Edits to a nanobody modelled against a PadR family regulator

The target was a PadR family transcriptional regulator from Bacillales, possibly a single domain of it.

Target sequence: MEFVILGLLLLRDLTQYEIKSILERKVSPFYSASLGSIQAALKKLESGGHADRQEVVQGGRRKLVYAISDEGKRHFLDWMKADVPP

Starting nanobody, numbered sequentially rather than by an antibody scheme: QVQLQESGGGLVQAGGSLRLSCAASGSISGVLGWTWYRQAPGKQREWVATMVIGLGEYYASSVEGRFTLSRDNAKNTVYLQMNSLKPEDTAVYYCNLKTIGGPYWGQGTQVTVSS

Predicted starting complex, target first:
């Protein structure tokens, strides 16, 4: 889950709700990405320095937006370069 | 179900060029990137080049300046242009596609560079 979220954040900054929407729309009707699972992955990415959380005011609402860090970009690239066996 | 097919391999003399293709068939959801690996007989699989959507293109030092990645979004195809080929480039070349829904691998295409 963490690397898929990093890949999405490479494209643009996202809220946890936008991440959930993308995952449910793009993966499979049988795959459920719970908000709790997304929050846990984002917490790991934050604590590892791979993503930053920012509060943004848009249309008078406060929301938490996640952005990939430079270390997160390197981490994703290293994952892409590594050969895949589990 | 996505399937990958590599093509464009073959026999070429040293100093020559080949263009490998990696075509994805089927419904693709959320492309994250493409990677080429190669494996020569009796050797470990070696990273060659990676295209990351939203970042760019990256090359192993052994191929940088000689190999170039490109993509045709309309055909769901990535290409590896291989110039100034050397006998040490001889290997089976594999394409890997990483998506939101998971990774996919092709079967490989043989590249043979004679001296």
């Amino acid at each position: 889950m963490e690397f898929v979220i990093l890949g999405l954040l490479l494209l643009r900054d996202l809220t946890q709700y936008e991440i959930k929407s993308i995952l449910e729309r793009k993966v499979s009707p049988f795959y459920s990405a719970s908000l709790g699972s997304i929050q846990a992955a984002l917490k790991k990415l934050e604590s590892g320095g791979h993503a930053d959380r920012q509060e943004v005011v848009q249309g008078g609402r406060r929301k938490l937006v996640y952005a990939i860090s430079d270390e997160g970009k390197r981490h994703f690239l290293d994952w892409m370069k590594a050969d895949v066996p589990p | 179900q996505v399937q990958l097919q590599e093509s464009g391999g073959g026999l070429v003399q040293a100093g020559g060029s080949l263009r490998l293709s990696c075509a994805a068939s089927g419904s693709i959801s959320g492309v994250l990137g493409w990677t080429w690996y190669r494996q020569a007989p009796g050797k470990q699989r070696e990273w060659v080049a990676t295209m990351v959507i939203g970042l760019g293109e990256y090359y192993a030092s052994s191929v940088e300046g000689r190999f170039t990645l490109s993509r045709d979004n309309a055909k769901n195809t990535v290409y590896l242009q291989m110039n100034s080929l050397k006998p040490e480039d001889t290997a089976v070349y594999y394409c890997n596609l990483k998506t939101i829904g998971g990774p996919y691998w092709g079967q490989g295409t043989q590249v043979t560079v004679s001296s």

All structures and binding outcomes here are computer predictions, not measurements.

In silico, the first mutant, Ser29Ala, left affinity for the target about unchanged. Ser29, in the binder's CDR1, had rested against target Lys26 and hydrogen-bonded to its backbone. Alanine kept the contact but lost the bond, suggesting that the hydroxyl contributed little. The starting design was retained.

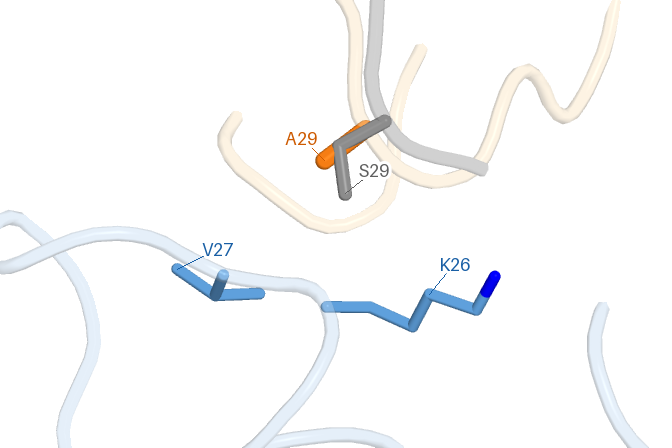
Ser29Ala beside target Lys26 and Val27, with the old side chain gray, the new one orange and target residues blue. Each close-up shows one of several predicted models, with close polar atoms joined by dashes; some don't hold up in repeat predictions, and the text doesn't count them.

In the modelled complex, the Ile100Ala mutant bound about as favorably as the starting design and was not kept. This CDR3 isoleucine had lain against Val4 and Leu8 of the target, whereas alanine only grazed Val4, Leu23, Lys26 and Val27. A large side chain seemed unnecessary at this mostly nonpolar patch.

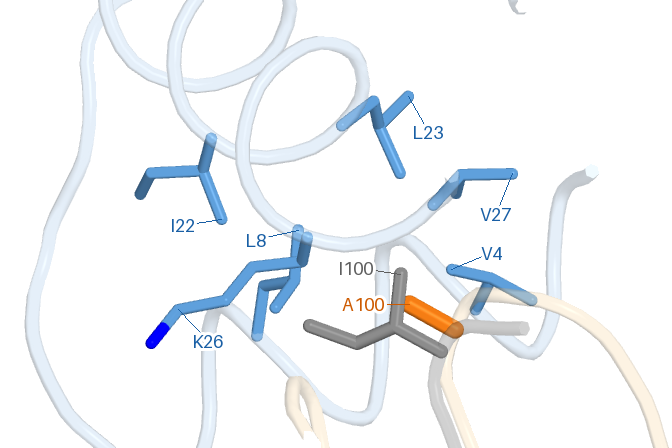
Ile100Ala with target Val4, Leu8, Leu23, Lys26 and Val27.

Within the binder, Val52Ile + Lys98Glu + Ile100Val sharply decreased predicted affinity and was discarded. Val52 in CDR2 had contacted target Phe76, and Lys98 in CDR3 had lain along target Trp79 and Met80. The mutant could not be placed reliably on the target. Reversing the charge at position 98 was a plausible cause, but the three edits were not separated.

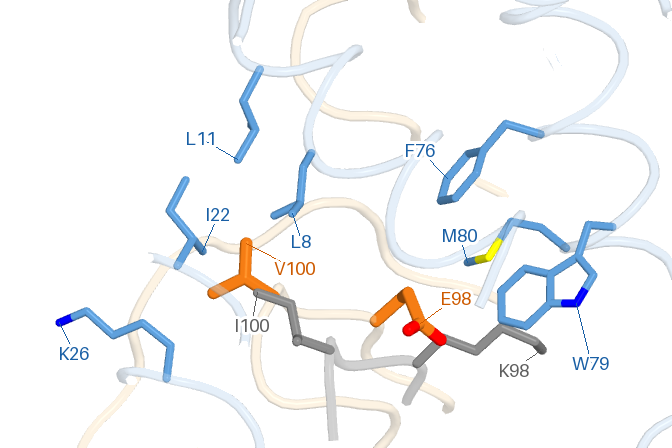
Ile100Val and Lys98Glu with target Leu8, Lys26, Trp79 and Met80.

Predicted binding rose with Pro103Ile. The CDR3 proline had made no consistent contact with the target, and isoleucine only brushed target Trp79. So light a contact hardly explained the gain, although replacing proline may also have freed the loop's backbone. This mutant became the best design so far.

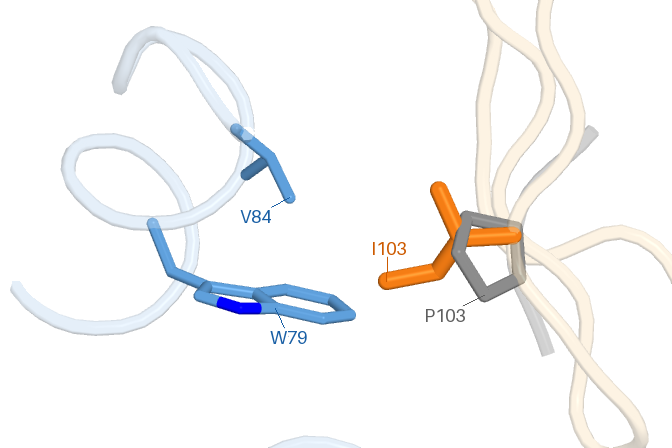
Pro103Ile near target Trp79 and Val84.

The computed outcome of Tyr58Phe was essentially no change, and the edit was not adopted. Both rings at this CDR2 position lay against target Leu77. The contact therefore appeared to depend on the aromatic ring, with little need for the tyrosine hydroxyl.

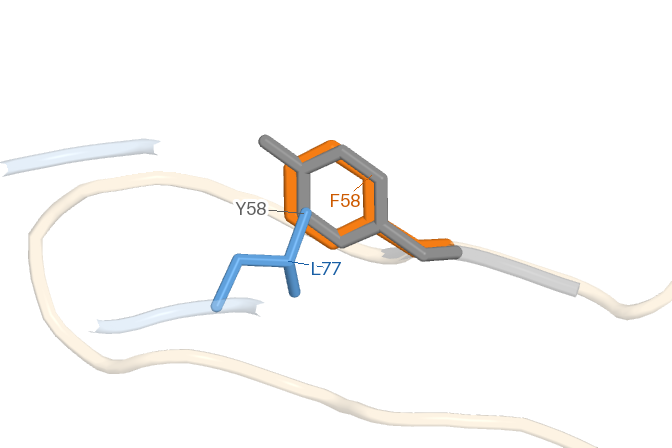
Tyr58Phe beside target Leu77.

In silico, Leu55Gly had little effect on affinity and was not kept. The CDR2 leucine's contacts with target Leu10 and Lys73 disappeared, as did binder Ser29's hydrogen bond. However, binder Ile53 now settled against target Gly7, Leu10 and Leu11, which may have compensated for the missing nonpolar side chain.

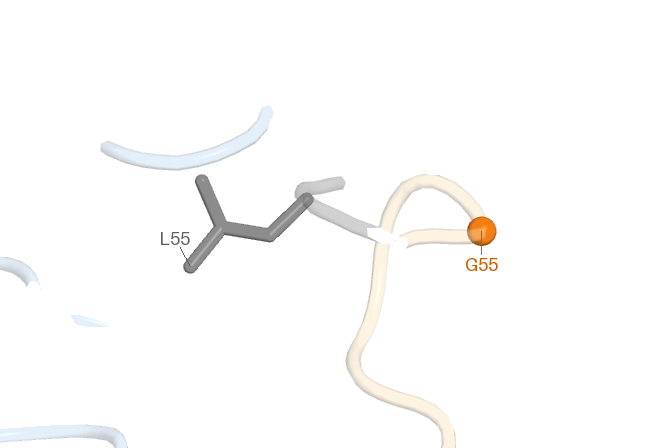
Leu55Gly, with the earlier binder superimposed on the new pose and no target residue near enough to be drawn.

The Leu32Thr mutant was modelled to bind far less favorably than the best design so far and was dropped. Leu32 in CDR1 had covered target Gly7 and Trp79, while threonine met Gly7 and Phe76. Binder Ser29 and Thr35 lost their hydrogen bonds to the target backbone, and binder Ile100 left target Val4, although new contacts formed with target Leu77 and Val84. Glycine leaves a hollow in a helix surface, which leucine probably filled better than the shorter, polar threonine.

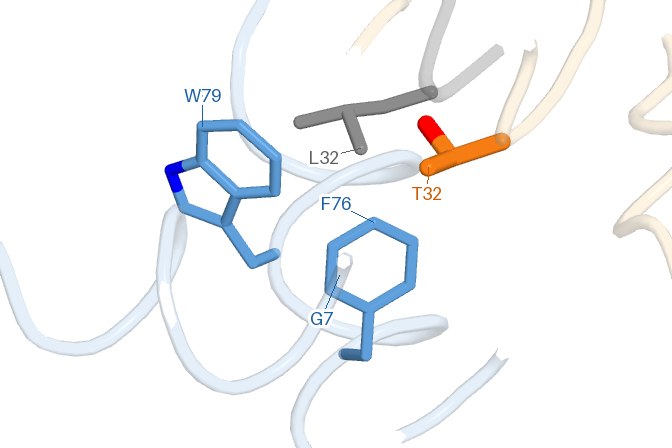
Leu32Thr with target Gly7, Phe76 and Trp79.

Leu32Ala + Tyr58Lys + Lys98His greatly decreased the binder's predicted affinity and was set aside. No dependable pose emerged. The edits shortened the side chain over target Gly7, put a charge where a ring had met target Leu77, and replaced a lysine that in the best design so far hydrogen-bonded to the backbone of target Met80. Any of these could have contributed.

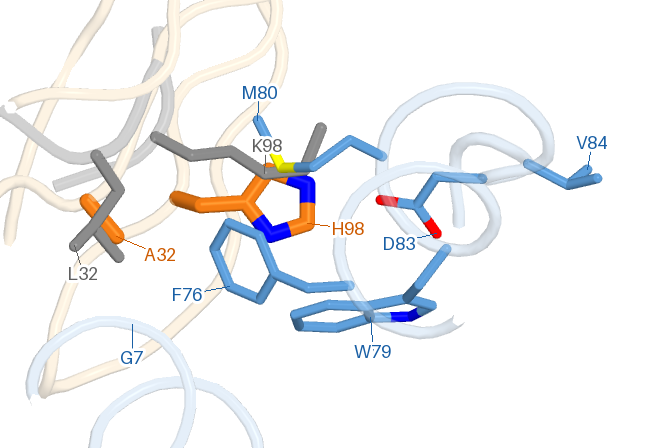
Lys98His and Leu32Ala with target Gly7, Phe76, Trp79 and Met80.

Computed binding fell steeply with Ser29Asp + Val31Gly + Lys98Glu, and the mutant was not kept. Its position on the target was uncertain. Val31 in CDR1 had made no lasting contact, whereas Ser29 and Lys98 had both bonded to the target backbone. Glutamate cannot donate a hydrogen bond as lysine does and might be repelled by nearby target Asp83, but its share of the loss was unresolved.

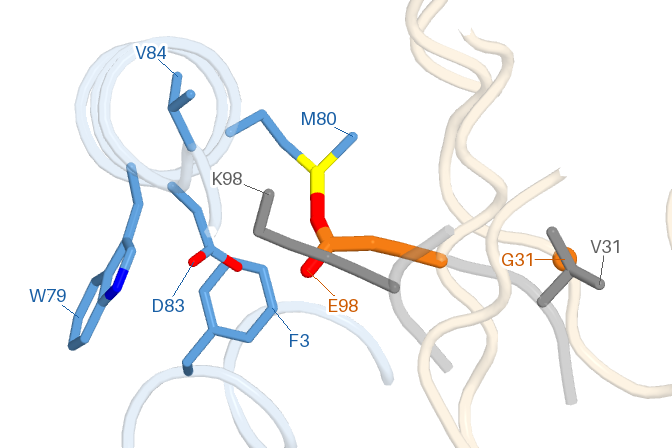
Lys98Glu and Val31Gly with target Trp79, Met80, Asp83 and Val84.

The predicted outcome of Ser29Gly + Leu55Ile + Ile103Val was a loss, so the best design so far stood. Binder Gly29 made no hydrogen bond and only skimmed target Lys26. Ile55 kept target Leu10 but lost Lys73, and Val103 touched target Trp79 as lightly as isoleucine had. Since other edits at positions 29 and 55 had been tolerated singly, these lost contacts did not clearly explain the result.

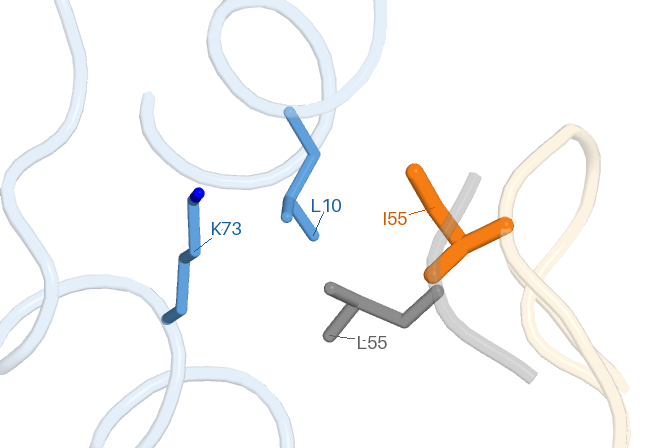
Leu55Ile with target Leu10 and Lys73.

In silico, Ser29Gln + Thr35Tyr + Lys98Trp lowered affinity severely and was discarded. The model found no convincing placement for it. Thr35 in CDR1 and Lys98 had both hydrogen-bonded to the backbone of target Met80, and two bulky rings may have crowded that site. Neither they nor the glutamine replacing Ser29 were assessed individually.

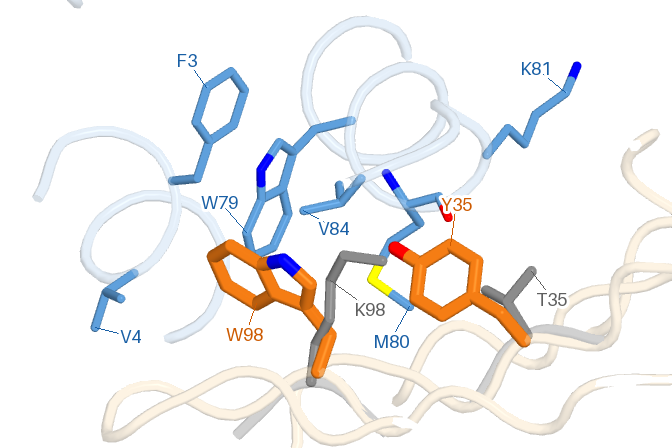
Lys98Trp and Thr35Tyr, with the mutant superimposed on the earlier design's pose, near target Trp79, Met80 and Lys81.

In the modelled complex, the Ile100Val mutant bound about as well as the best design so far and was not adopted. Valine kept target Val4 and Lys26 and exchanged Leu8 for Leu23, while binder Arg45 came to rest against target Asp83. The patch again accepted a smaller nonpolar residue, making this edit an unlikely cause of the earlier loss with Val52Ile + Lys98Glu + Ile100Val.

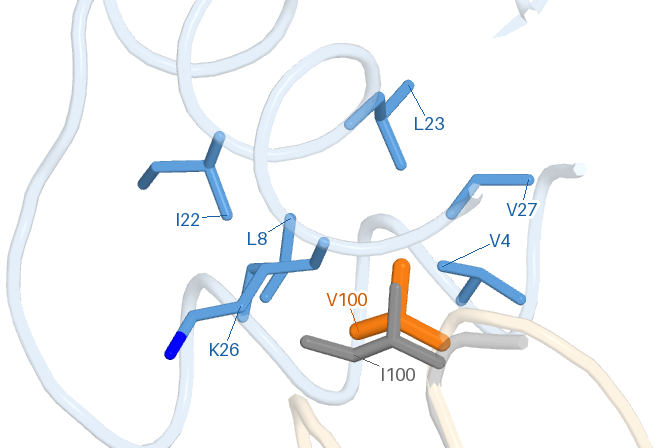
Ile100Val with target Val4, Leu8, Leu23 and Lys26.

Lys98Arg increased the binder's predicted affinity. Lysine had hydrogen-bonded only to the backbone of target Met80. Arginine bonded to the backbones of Trp79, Met80 and Ala82, still lay along Trp79 and Met80, and also reached Val84. The target passes from helix to loop here, and a guanidinium group, with its positive charge and several hydrogen-bond donors, probably suited the carbonyls exposed at the helix end. The edit was carried forward.

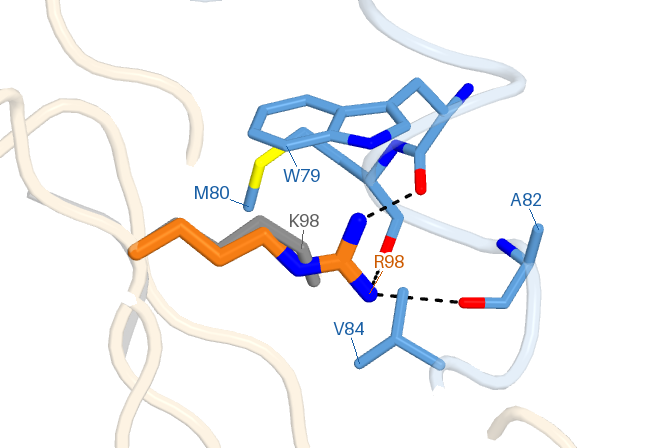
Lys98Arg with target Trp79, Met80, Ala82 and Val84.

Predicted binding dropped sharply with Trp34Phe + Gly54Tyr + Ile100Arg, which was not kept. Position 34 in CDR1 still only grazed target Met80, and Tyr54 in CDR2 pressed against target Leu10 and Leu11, which glycine had merely brushed. Arg100 bonded to the backbone of target Ile22 but lost Leu8, and binder Ile103 replaced Arg98 against target Val84. A charge in the nonpolar patch or the loss of glycine's flexibility may have outweighed the added contacts.

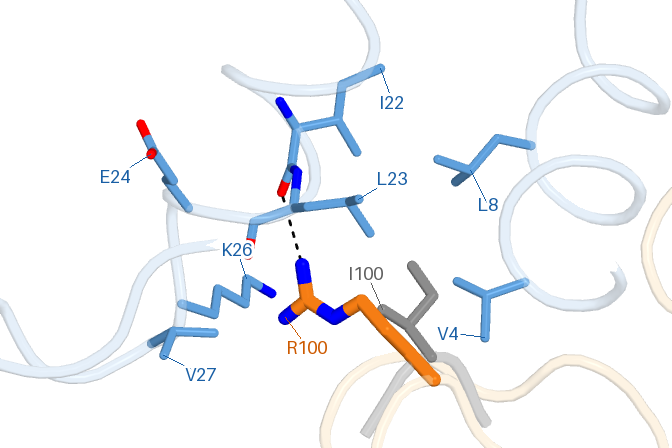
Ile100Arg with target Val4, Leu8, Ile22 and Lys26.

The computed outcome of Val31Ile + Thr99Asp + Ile100Leu was an improvement. Neither position 31 in CDR1 nor position 99 in CDR3 held a steady target contact before or after. Leu100 kept target Leu8 and Lys26 but gave up Val4, and binder Ser29 gained target Val27. These small shifts did not readily account for the gain, and no single edit could be credited. All three entered the best design so far.

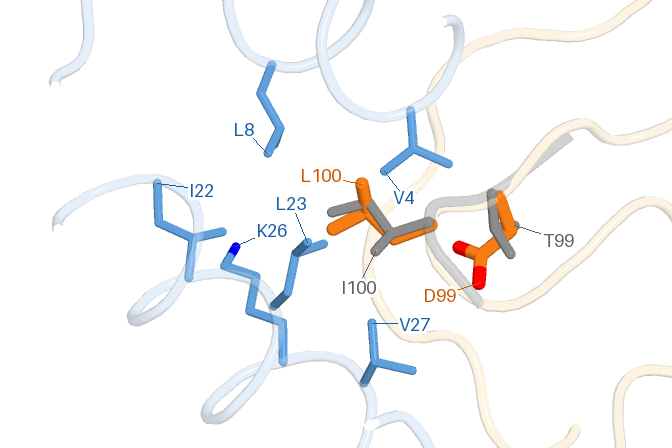
Ile100Leu and Thr99Asp with target Val4, Leu8, Lys26 and Val27.

In silico, Leu100Lys lowered affinity greatly, and leucine was retained. Lysine touched target Val4 and Leu8 but no longer Lys26. Binder Ser29 lost target Val27, while binder Leu32 gained Val4. A positive charge among nonpolar residues and near target Lys26 was probably unfavorable, consistent with the result for the mutant containing Arg100.

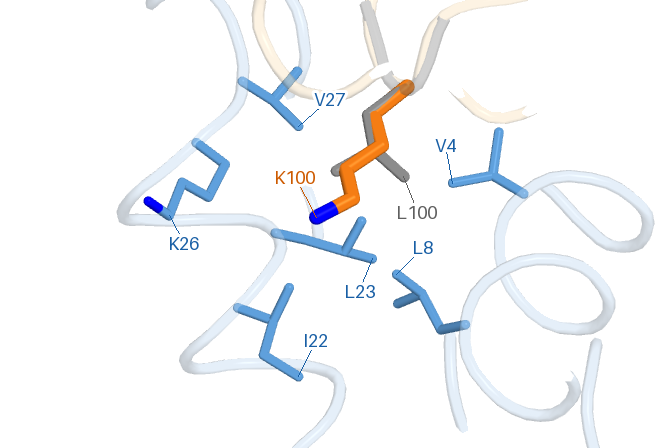
Leu100Lys with target Val4, Leu8, Lys26 and Val27.

The Leu55Trp mutant was predicted to bind less favorably than the best design so far and was dropped. Tryptophan kept the contacts with target Leu10 and Lys73 and added Leu77, so lost contacts could not explain the decline. Given that glycine had been tolerated, this site may have been more sensitive to excess bulk than to its absence.

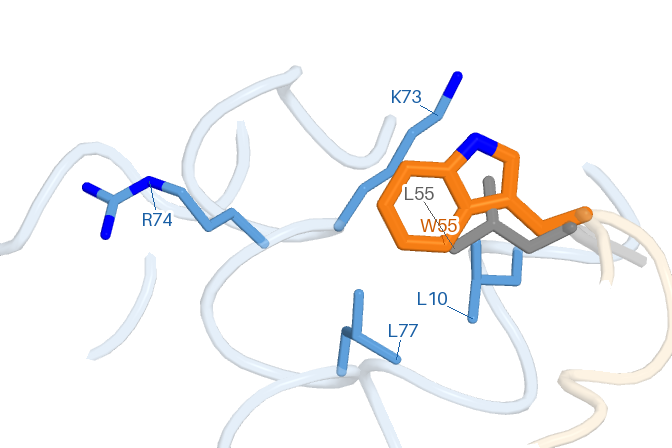
Leu55Trp with target Leu10, Lys73 and Leu77.

Within the binder, Val52Trp strongly decreased predicted affinity and was discarded. Valine had sat against target Phe76, whereas the mutant gave no trustworthy pose. The indole ring was probably too large for the space between CDR2 and the target helix.

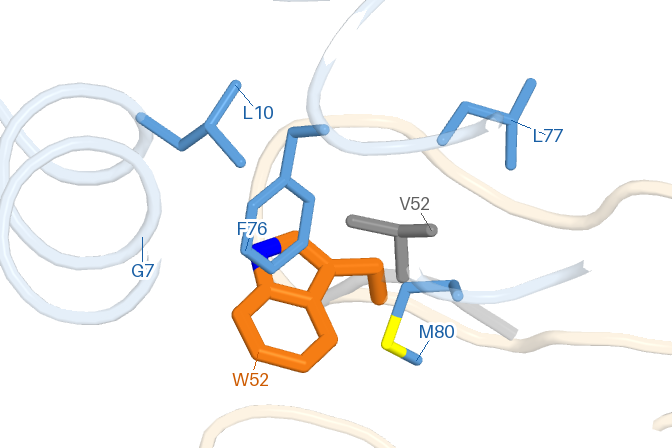
Val52Trp with target Gly7, Leu10, Phe76, Leu77 and Met80.

Predicted binding stayed about level with Ile53Thr, which was not adopted. Both side chains at this CDR2 position only skirted target Leu10 and Leu11, so a polar group probably cost little there.

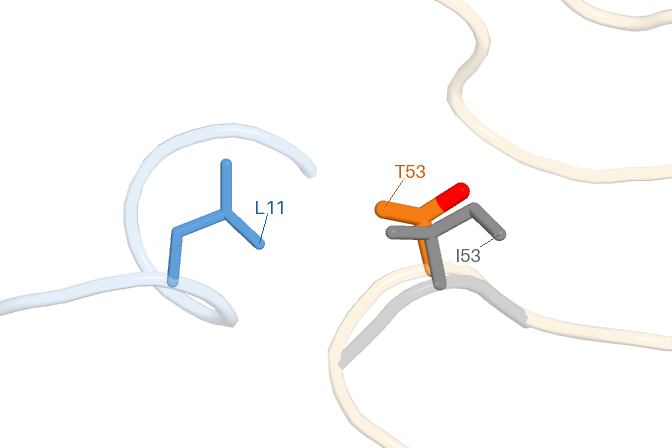
Ile53Thr beside target Leu11.

The best design overall carried Val31Ile + Lys98Arg + Thr99Asp + Ile100Leu + Pro103Ile. It was predicted to bind far better than the starting nanobody, with a confidently modelled interface.

Final sequence: QVQLQESGGGLVQAGGSLRLSCAASGSISGILGWTWYRQAPGKQREWVATMVIGLGEYYASSVEGRFTLSRDNAKNTVYLQMNSLKPEDTAVYYCNLRDLGGIYWGQGTQVTVSS

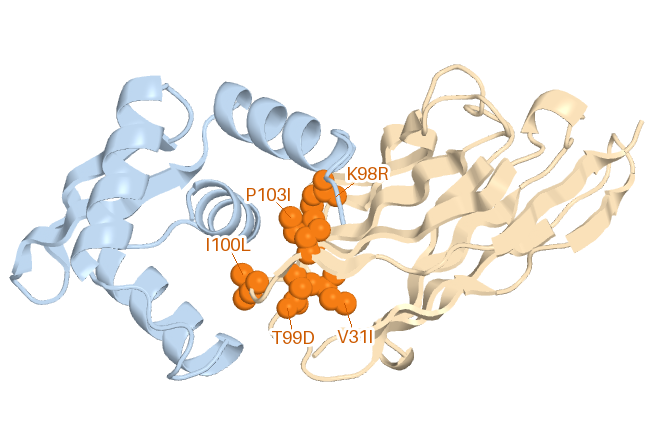
The final complex, with the target pale blue, the binder pale orange and side chains differing from the start shown as orange spheres.

Overall, the predictions favored a binder that combined well-fitted nonpolar side chains on the target's helices with hydrogen bonds to the backbone around target Met80. Arginine was preferred to lysine at binder position 98, where it bonded to target Trp79, Met80 and Ala82. Binder Thr35 and Tyr37 bonded to the same stretch, Trp105 bonded to target Val84, and Arg45 formed a salt bridge with target Asp83, although none of these four was tested singly.

On the helices, the predictions favored leucine at binder position 32 over target Gly7 and Phe76, a compact valine at 52 against Phe76, and a nonpolar residue at 100 near Leu8 and Lys26. Tyrosine or phenylalanine served at 58 against target Leu77, and isoleucine was preferred to proline at 103 beside Trp79. Binder positions 29, 53 and 55 each tolerated a smaller residue. The computed results argued against threonine at 32, tryptophan at 52 or 55, and a positive charge at 100. Glutamate, histidine and tryptophan at 98 also appeared unfavorable, though each was seen only alongside other edits.